Side-chain changes in a minibinder against a Patescibacteria methyltransferase domain protein

The target, a methyltransferase domain-containing protein from a Patescibacteria bacterium: MNTFSDPQNIVEQGDFFPGQEVADFGVGSGAYTMAIARKIAGDPKSRVFAIDVQRDLLDRVASEAENEHLDSVNVVWGDLETQGGSRLKDASVSAVVIANTLFQLEDKKAVLKEAWRVLRSDGRLIIVDWSESFGNIGPKEDHVVTEATAKTLTEETGFIFDRNLKAGEHHYGFMSRKN

The starting binder, a 63-residue minibinder: MEELIENLNFEEANIYYEFRQMVRYGGYDKEEAKAILKFLAKEFGFSEEFVKILDEEIDELFR

Modelled complex:
């Protein structure tokens, strides 16, 4: 069921493999964190850092990861709209995922700058969000971050577009690279 | 209310948290959010108890 997006489909397209360190900016239900953790499982170096300001979202993801024995999941209470707010070090992860989160944020550039900071020089950014308001399911039209806007914001931050990802009928997805 | 949320199954919990984020940040007022809940409940067959949990979340957000 793909009410709000298809995390497994995106993760299959996102070049995830065991041994990677990945940041999930904005956790939501935890669906992306869990899908990434399953995909990169099988290497003791694997890490998924799940960052959100909402403690109850993080507590739930931590509990789900414990129940599935996904030791790579690390929850982080942080404000992504503040410089350094992810609490991750410069150039510490190979990928950042921002899924269904940009529409929620006031300072979208701040979050993208934080993603840039934490990514290694060959690292990648994956954006997934609502392509338009979808009746009674997606954000109201003036709260949609369009694909064109998201691509412009990532380019202005310094990211280089890599490719589109298939994200379903009501979402867009794309990958960009730090270099 | 926390105890009811903790007792949701995996699929219900995912819907609950995604719905909460949509109501909080999606730009809708209270009446619009309740209309969305009615639509989703009919479309996906939510139980009366689950609808009540989501309806109370809307009330909490908007006081």
């Amino acid at each position: 069921m793909n009410t709000f997006s298809d995390p497994q489909n995106i993760v299959e397209q996102g070049d995830f493999f065991p041994g990677q360190e990945v940041a999930d900016f904005g956790v939501g239900s935890g669906a992306y964190t869990m899908a990434i953790a399953r995909k990169i499982a099988g290497d003791p170096k694997s890490r998924v850092f799940a960052i959100d300001v909402q403690r109850d979202l993080l507590d739930r993801v931590a509990s789900e990861a414990e129940n599935e024995h996904l030791d790579s999941v690390n929850v982080v209470w942080g404000d992504l709209e503040t410089q350094g707010g992810s609490r991750l070090k410069d150039a510490s992860v190979s990928a950042v995922v921002i899924a269904n989160t940009l529409f929620q944020l006031e300072d979208k550039k701040a979050v993208l700058k934080e993603a840039w900071r934490v990514l290694r020089s060959d690292g990648r950014l994956i954006i997934v969000d609502w392509s338009e308001s979808f009746g009674n399911i997606g954000p109201k039209e003036d709260h949609v971050v369009t694909e064109a806007t998201a691509k412009t914001l990532t380019e202005e931050t310094g990211f280089i577009f890599d490719r589109n990802l298939k994200a379903g009928e009501h979402h867009y997805g794309f990958m960009s690279r730090k270099n | 209310m926390e105890e009811l949320i903790e007792n949701l199954n995996f699929e219900e919990a995912n819907i609950y948290y995604e719905f909460r984020q949509m109501v909080r940040y999606g730009g809708y007022d209270k009446e619009e959010a309740k209309a969305i809940l009615k639509f989703l409940a009919k479309e996906f067959g939510f139980s009366e108890e689950f609808v009540k949990i989501l309806d109370e979340e809307i009330d909490e957000l908007f006081r």

The site consisted largely of target loops: the N-terminus (Met1 to Phe4), the turn at Ser29, and the stretch from Ser133 to Lys140. Target Phe103 and Trp130 added aromatic surface, while Gln54, Asp56, Arg60, Glu64 and Gln104 offered polar partners. The binder covered this site with its second and third helices and the loop between them. All structures and binding effects here are model predictions, and experiments might show something different.

1. The first mutant was F10Q. Binder Phe10, on helix 2, rested against target Glu64. The change was predicted to be tolerated, and the starting design remained the current lead. Gln10 only grazed target Arg60 and Glu64, while binder Ile15 and Phe46 picked up contact with target Met1. An aromatic ring seemed dispensable beside these charged residues.

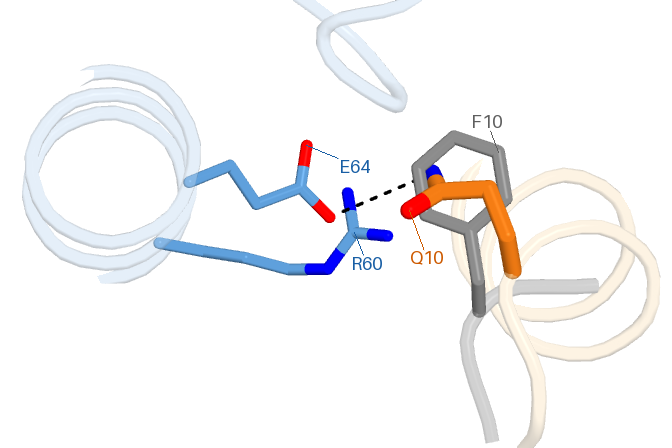
F10Q near target Arg60 and Glu64, with the old side chain in gray, the new one in orange and target residues in blue. In every panel, a dashed line is a polar contact in that particular model; the text goes by what most predictions agree on, which may be fewer bonds.

2. F19M/I36N altered binder Phe19, which brushed target Phe4 from helix 2, and Ile36, which lay against target Asn136 from helix 3. Predicted binding was essentially unchanged, and neither change was kept. Met19 had no consistent partner on the target, and Asn36 still met Asn136. Apparently that contact did not require a hydrophobic side chain.

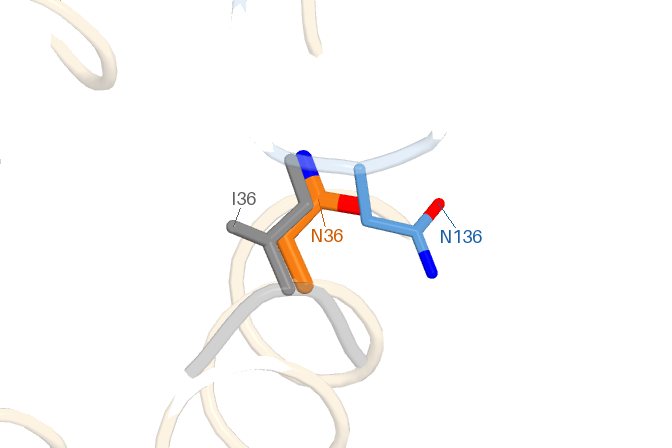
I36N beside target Asn136.

3. In F44E, the residue replaced was binder Phe44 on helix 3, which leaned on target Met1 and Thr3. This was predicted to strengthen binding, and the mutant became the current lead. Glu44 gave up Met1 but hydrogen-bonded to Thr3. A carboxylate can accept a hydrogen bond where a phenyl ring offers mostly bulk, which probably suited this polar spot near the target's N-terminus.

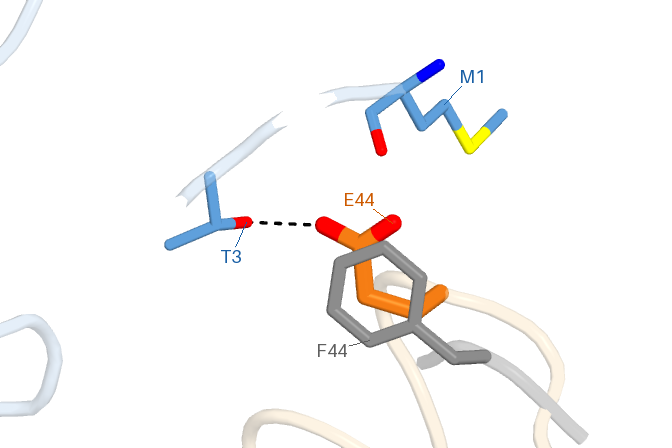
F44E with target Met1 and Thr3.

4. Next came F10Q/E18N. Binder Phe10 sat loosely near target Arg38, Arg60 and Glu64. Binder Glu18, on helix 2, touched target Phe4 and Ser29 and hydrogen-bonded to both the backbone and side chain of that serine. The pair was predicted to be damaging and was dropped. Gln10 formed a hydrogen bond to Glu64, but Asn18 retained only Phe4. Since F10Q alone had been tolerated in the starting design, losing the Ser29 bonds was the likelier cause.

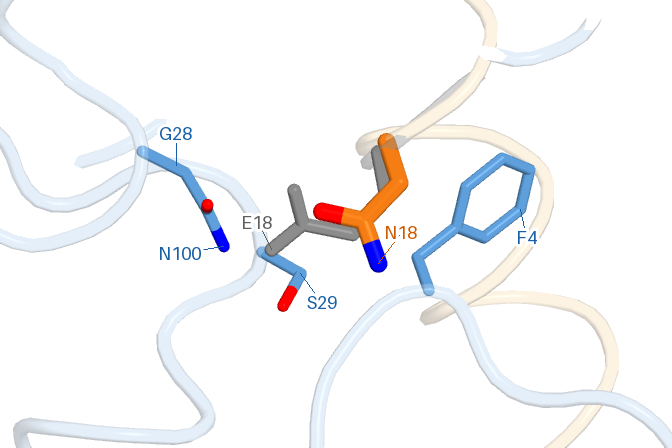
E18N among target Phe4, Gly28, Ser29 and Asn100.

5. F10M/F19W/G26Q replaced the binder's two lightly engaged phenylalanines along with Gly26, whose backbone hydrogen-bonded to that of target Lys140 from the loop after helix 2. Predicted binding was far weaker, so the current lead stood. No reliable bound arrangement emerged, leaving no new contacts to interpret. Glycine permits backbone angles that other residues resist, so Gln26 may have distorted the loop, although the bulky Trp19 or Met10 could also have contributed.

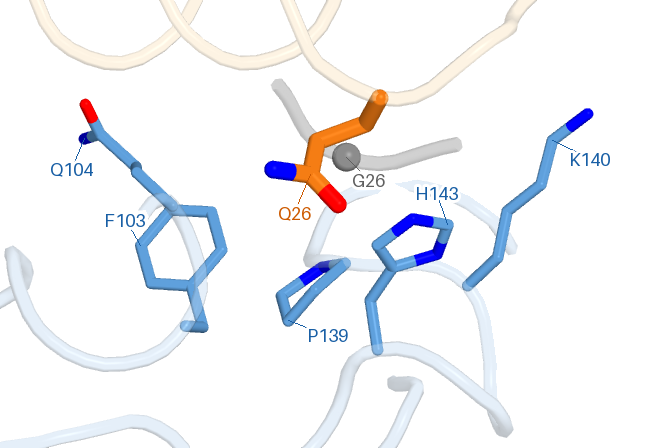
G26Q with target Phe103, Gln104, Pro139, Lys140 and His143.

6. E18K/Y28F changed binder Glu18, the partner of target Ser29, and the binder's loop residue Tyr28, which lay along target Pro139 and Lys140 and hydrogen-bonded to the backbone from Gly138 to Lys140. This mutant was predicted to destabilize the complex and was set aside. Lys18 touched target Phe4 and Trp130 and hydrogen-bonded to His171, but left Ser29. Phe28 still covered the target loop, without the hydrogen bonds. Either loss of polar contacts could explain the result.

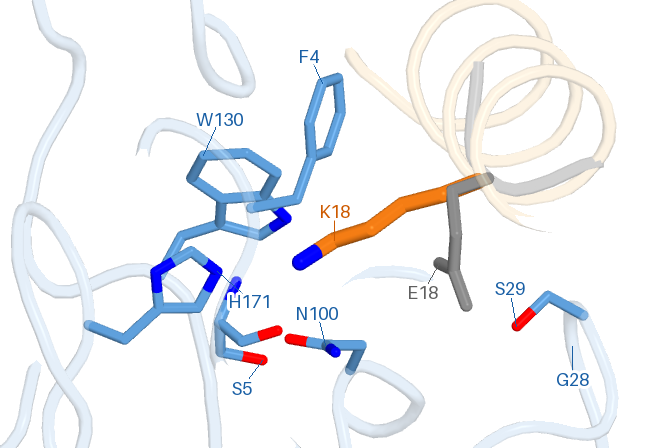
E18K amid target Phe4, Ser5, Gly28, Ser29, Asn100, Trp130 and His171.

7. N14G removed a helix 2 side chain that contacted target Ser29 and hydrogen-bonded to Arg60. The change was predicted to be harmful and was not kept. Gly14 scarcely reached Ser29. Binder Tyr17 also lost target Ser29 and Arg60, and binder Arg20 lost its salt bridge to target Asp56, while Arg60 turned to the backbone of binder Ile5 and Leu8. Asn14 probably organized this region, and glycine may also have loosened the helix.

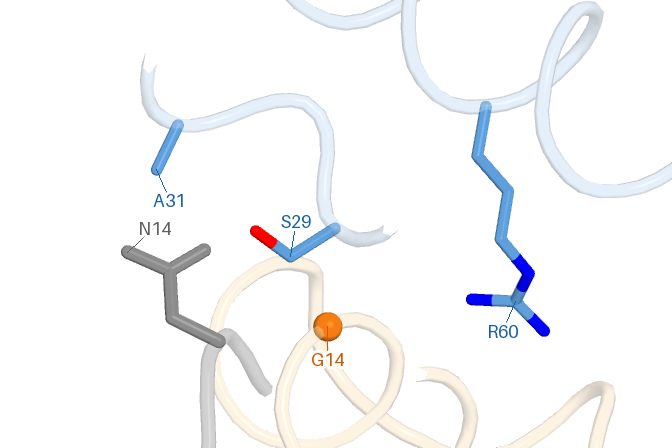
N14G near target Ser29, Ala31 and Arg60.

8. F10Q/A13L/I36V involved binder Phe10 and Ala13, both at the fringe of target Arg60, and binder Ile36, next to target Asn136. The combination was predicted to be advantageous and became the current lead. Gln10 hydrogen-bonded to target Glu64, Leu13 remained in light contact with Arg60, and Val36 kept Asn136. Elsewhere, binder Ile15 gained target Met1, and binder Tyr28 gained contact with target Gly138 but lost its bond to Lys140. An amide plausibly suited Glu64, but F10Q alone had made no difference earlier, so the gain could not be assigned to one change.

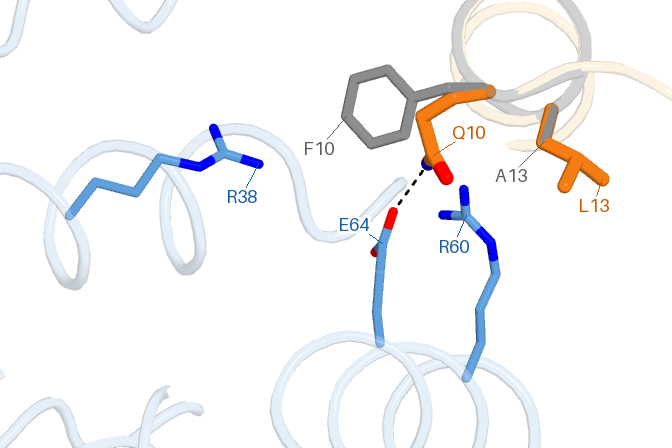
F10Q and A13L with target Arg38, Arg60 and Glu64.

9. In the current lead, binder Met22 on helix 2 contacted only target Gly138, and binder Phe39 on helix 3 lay over target Asn136 and Ile137. With M22I/F39N, predicted binding was stronger, and both changes were carried forward. Ile22 nestled among target Phe103, Trp130, Gly138 and Pro139. Asn39 kept Ile137 and hydrogen-bonded to the backbone of target Gly135. A less flexible, branched side chain may have filled the hydrophobic patch more consistently, while the amide suited exposed loop backbone. Their separate contributions were not tested.

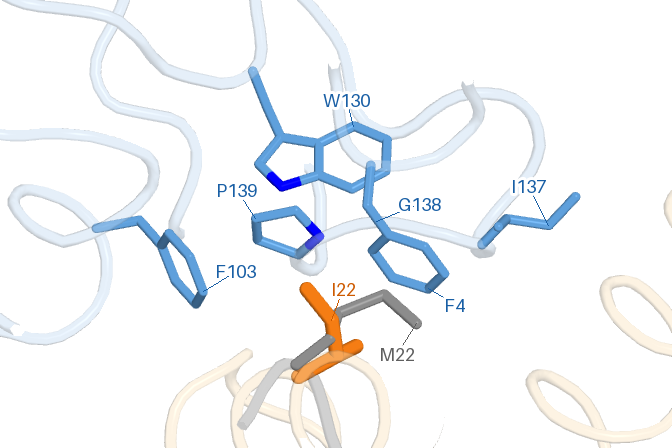
M22I with target Phe4, Phe103, Trp130, Ile137, Gly138 and Pro139.

10. I5L/E18D swapped binder Ile5, on helix 1 and without lasting target contact, and shortened binder Glu18 opposite target Phe4 and Ser29. The pair was predicted to be harmless but brought no gain, so the current lead stayed. Leu5 remained off the interface, while Asp18 preserved the Phe4 contact and the hydrogen bonds to Ser29. Set beside the Asn18 and Lys18 mutants, this suggested that the carboxylate mattered more than side-chain length.

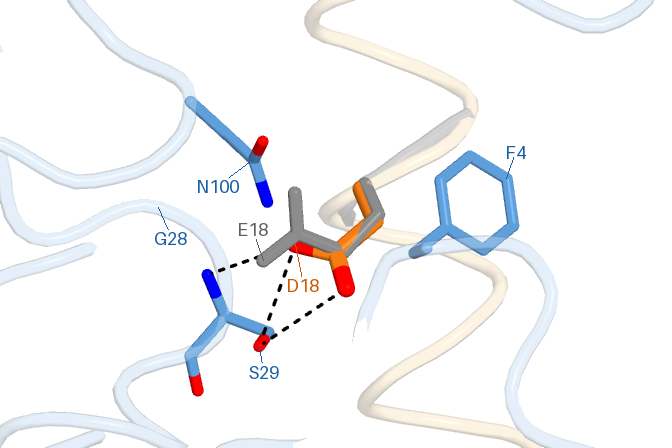
E18D among target Phe4, Gly28, Ser29 and Asn100.

11. A35E/V36G changed neighbors on binder helix 3: Ala35, which had no regular target partner, and Val36, which touched target Asn136 and Ile137. Together they were predicted to stabilize the complex, giving a new current lead. Glu35 and Gly36 only skimmed the target loop around Gly135 and Asn136, but binder Glu32 gained a backbone hydrogen bond with Asn136 and binder Tyr28 regained contact with target Gly138. Removing bulk may have let the loop settle closer, though Glu35 could have played a part.

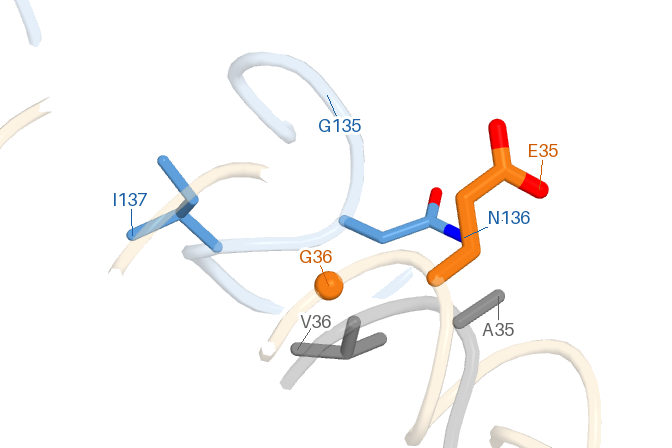
V36G and A35E beside target Gly135, Asn136 and Ile137.

12. E18A/G26V removed the binder carboxylate that held target Ser29 and put a branched side chain on binder position 26, where glycine bonded to the target Lys140 backbone. The mutant was predicted to weaken binding severely and was discarded. It could not be placed on the target with any certainty. Both mutants that replaced Gly26 ended this way, which pointed to a need for glycine, although neither isolated it and Ala18 probably added to the damage.

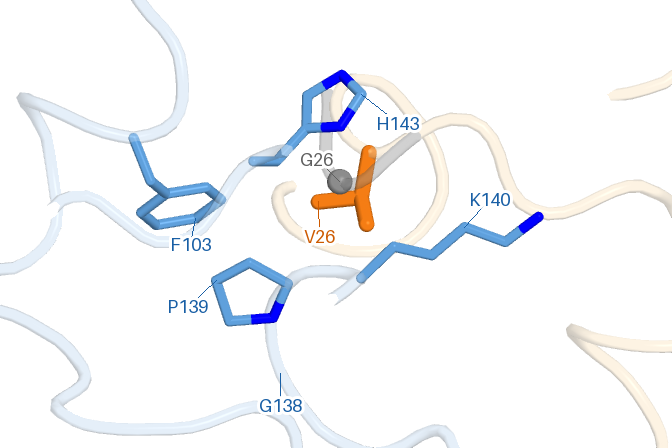
G26V with target Phe103, Gly138, Pro139, Lys140 and His143.

13. F46L/E57M concerned binder Phe46, in the loop after helix 3, and Glu57, on helix 4. Neither was in sustained contact with the target. The pair was predicted to be helpful and became the current lead. Leu46 and Met57 also stayed off the interface, though binder Ile15 gained target Phe4, binder Ile22 gained target Ile137, and binder Tyr28 lost a hydrogen bond to target Ser133. The contacts gave no direct explanation, and an effect on the binder's own packing was only a possibility.

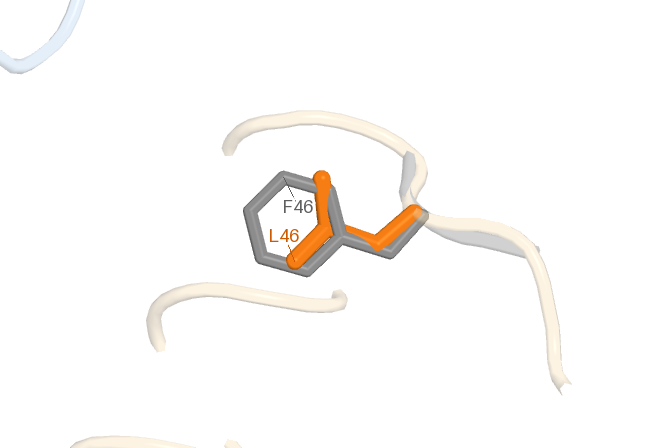
F46L, with no target residue close enough to be drawn.

14. Q10N/Y28H altered binder Gln10, hydrogen-bonded to target Glu64, and binder Tyr28, which spanned target Asn136 and Gly138 to Lys140. The predicted effect on binding was neutral, and neither change was adopted. Asn10 hydrogen-bonded to both Arg60 and Glu64 of the target. His28 kept most of the loop contacts, including hydrogen bonds to the Gly138 and Lys140 backbone. Unlike phenylalanine, histidine combines a ring with hydrogen-bonding groups, which may be why it could stand in for tyrosine.

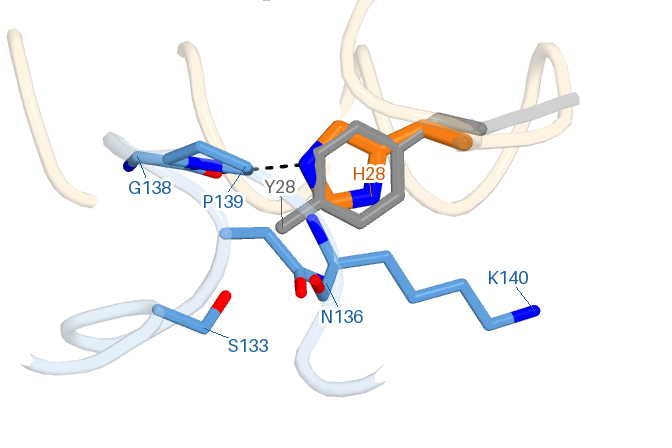
Y28H along target Ser133, Asn136, Gly138, Pro139 and Lys140.

15. Y17S/N39I replaced binder Tyr17, which lay across target Ser29, Leu57 and Arg60 from helix 2, and binder Asn39, which bonded to the target Gly135 backbone. These changes were predicted to be highly damaging, and the current lead was retained. Ser17 reached only Ser29, and Ile39 touched target Gly135 and Ile137 without a hydrogen bond. Binder Gln10, Asn14 and Arg20 also lost their polar links to target Glu64, Arg60 and Asp56. Those losses surrounded position 17, suggesting that the ring had braced this region, though Ile39 may have shared the blame.

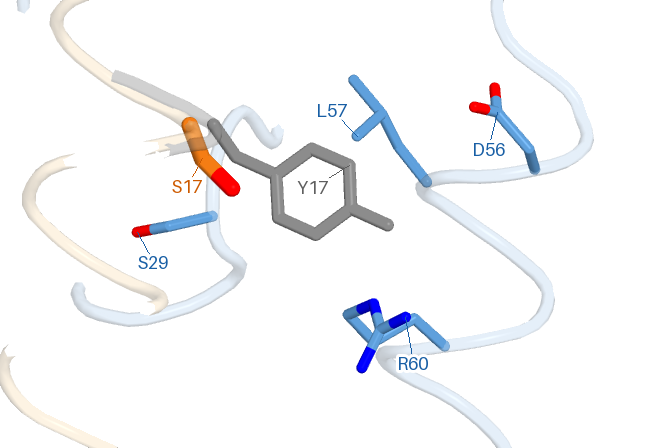
Y17S with target Ser29, Asp56, Leu57 and Arg60.

16. E11L/Y25K changed opposite ends of binder helix 2, where Glu11 touched target Met1 and Tyr25 rested on target Gln104. The mutant was predicted to be tolerated, with no advantage, and was not kept. Leu11 lost Met1, Lys25 still lay against Gln104, and binder Gln21 gained a hydrogen bond to target Gln54. The aliphatic part of lysine apparently served about as well as the ring.

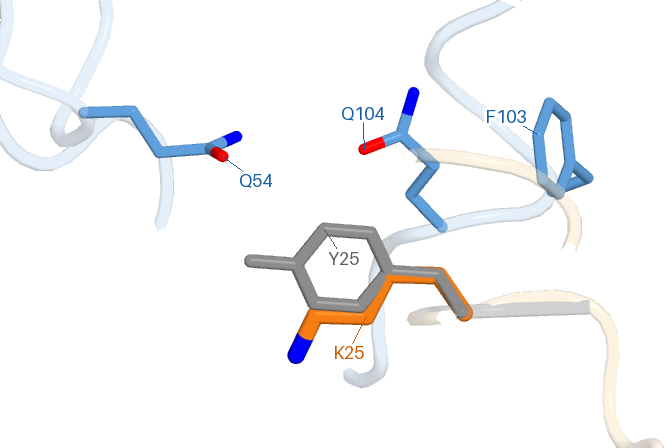
Y25K near target Gln54, Phe103 and Gln104.

The best design overall was mutant 13, which carried F10Q/A13L/M22I/A35E/I36G/F39N/F44E/F46L/E57M relative to the start. Its predicted binding was far stronger than that of the starting design, and its interface was modelled with confidence.

Its sequence: MEELIENLNQEELNIYYEFRQIVRYGGYDKEEAKEGLKNLAKEEGLSEEFVKILDEMIDELFR

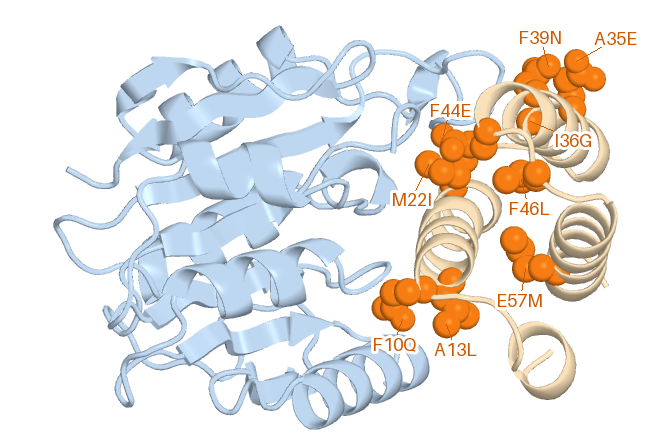
The final complex, with the target in pale blue, the binder in pale orange and side chains that differ from the start as orange spheres.

For this target, the predictions favored a binder built around helix 2: Asn14 and a large ring at 17 against target Ser29 and Arg60, a carboxylate at 18 for Ser29, and a hydrophobic residue such as isoleucine at 22 against Phe103 and Trp130. Binder Arg20, Gln21 and Arg24 supplied polar links to target Gln54, Asp56 and Gln104, but were never varied. Along the target loop ending at Lys140, the favored binder residues were glycine at 26, a hydrogen-bonding ring at 28, little bulk at 36 and an amide at 39. Glutamate was preferred to phenylalanine at binder position 44, beside target Thr3, while positions 10, 11 and 25 appeared more forgiving.

The predictions argued against shrinking binder residues 14 or 17, removing the carboxylate at 18, or adding a side chain at 26. Only the preferences at 14 and 44 rested on single changes, so the others were less certain.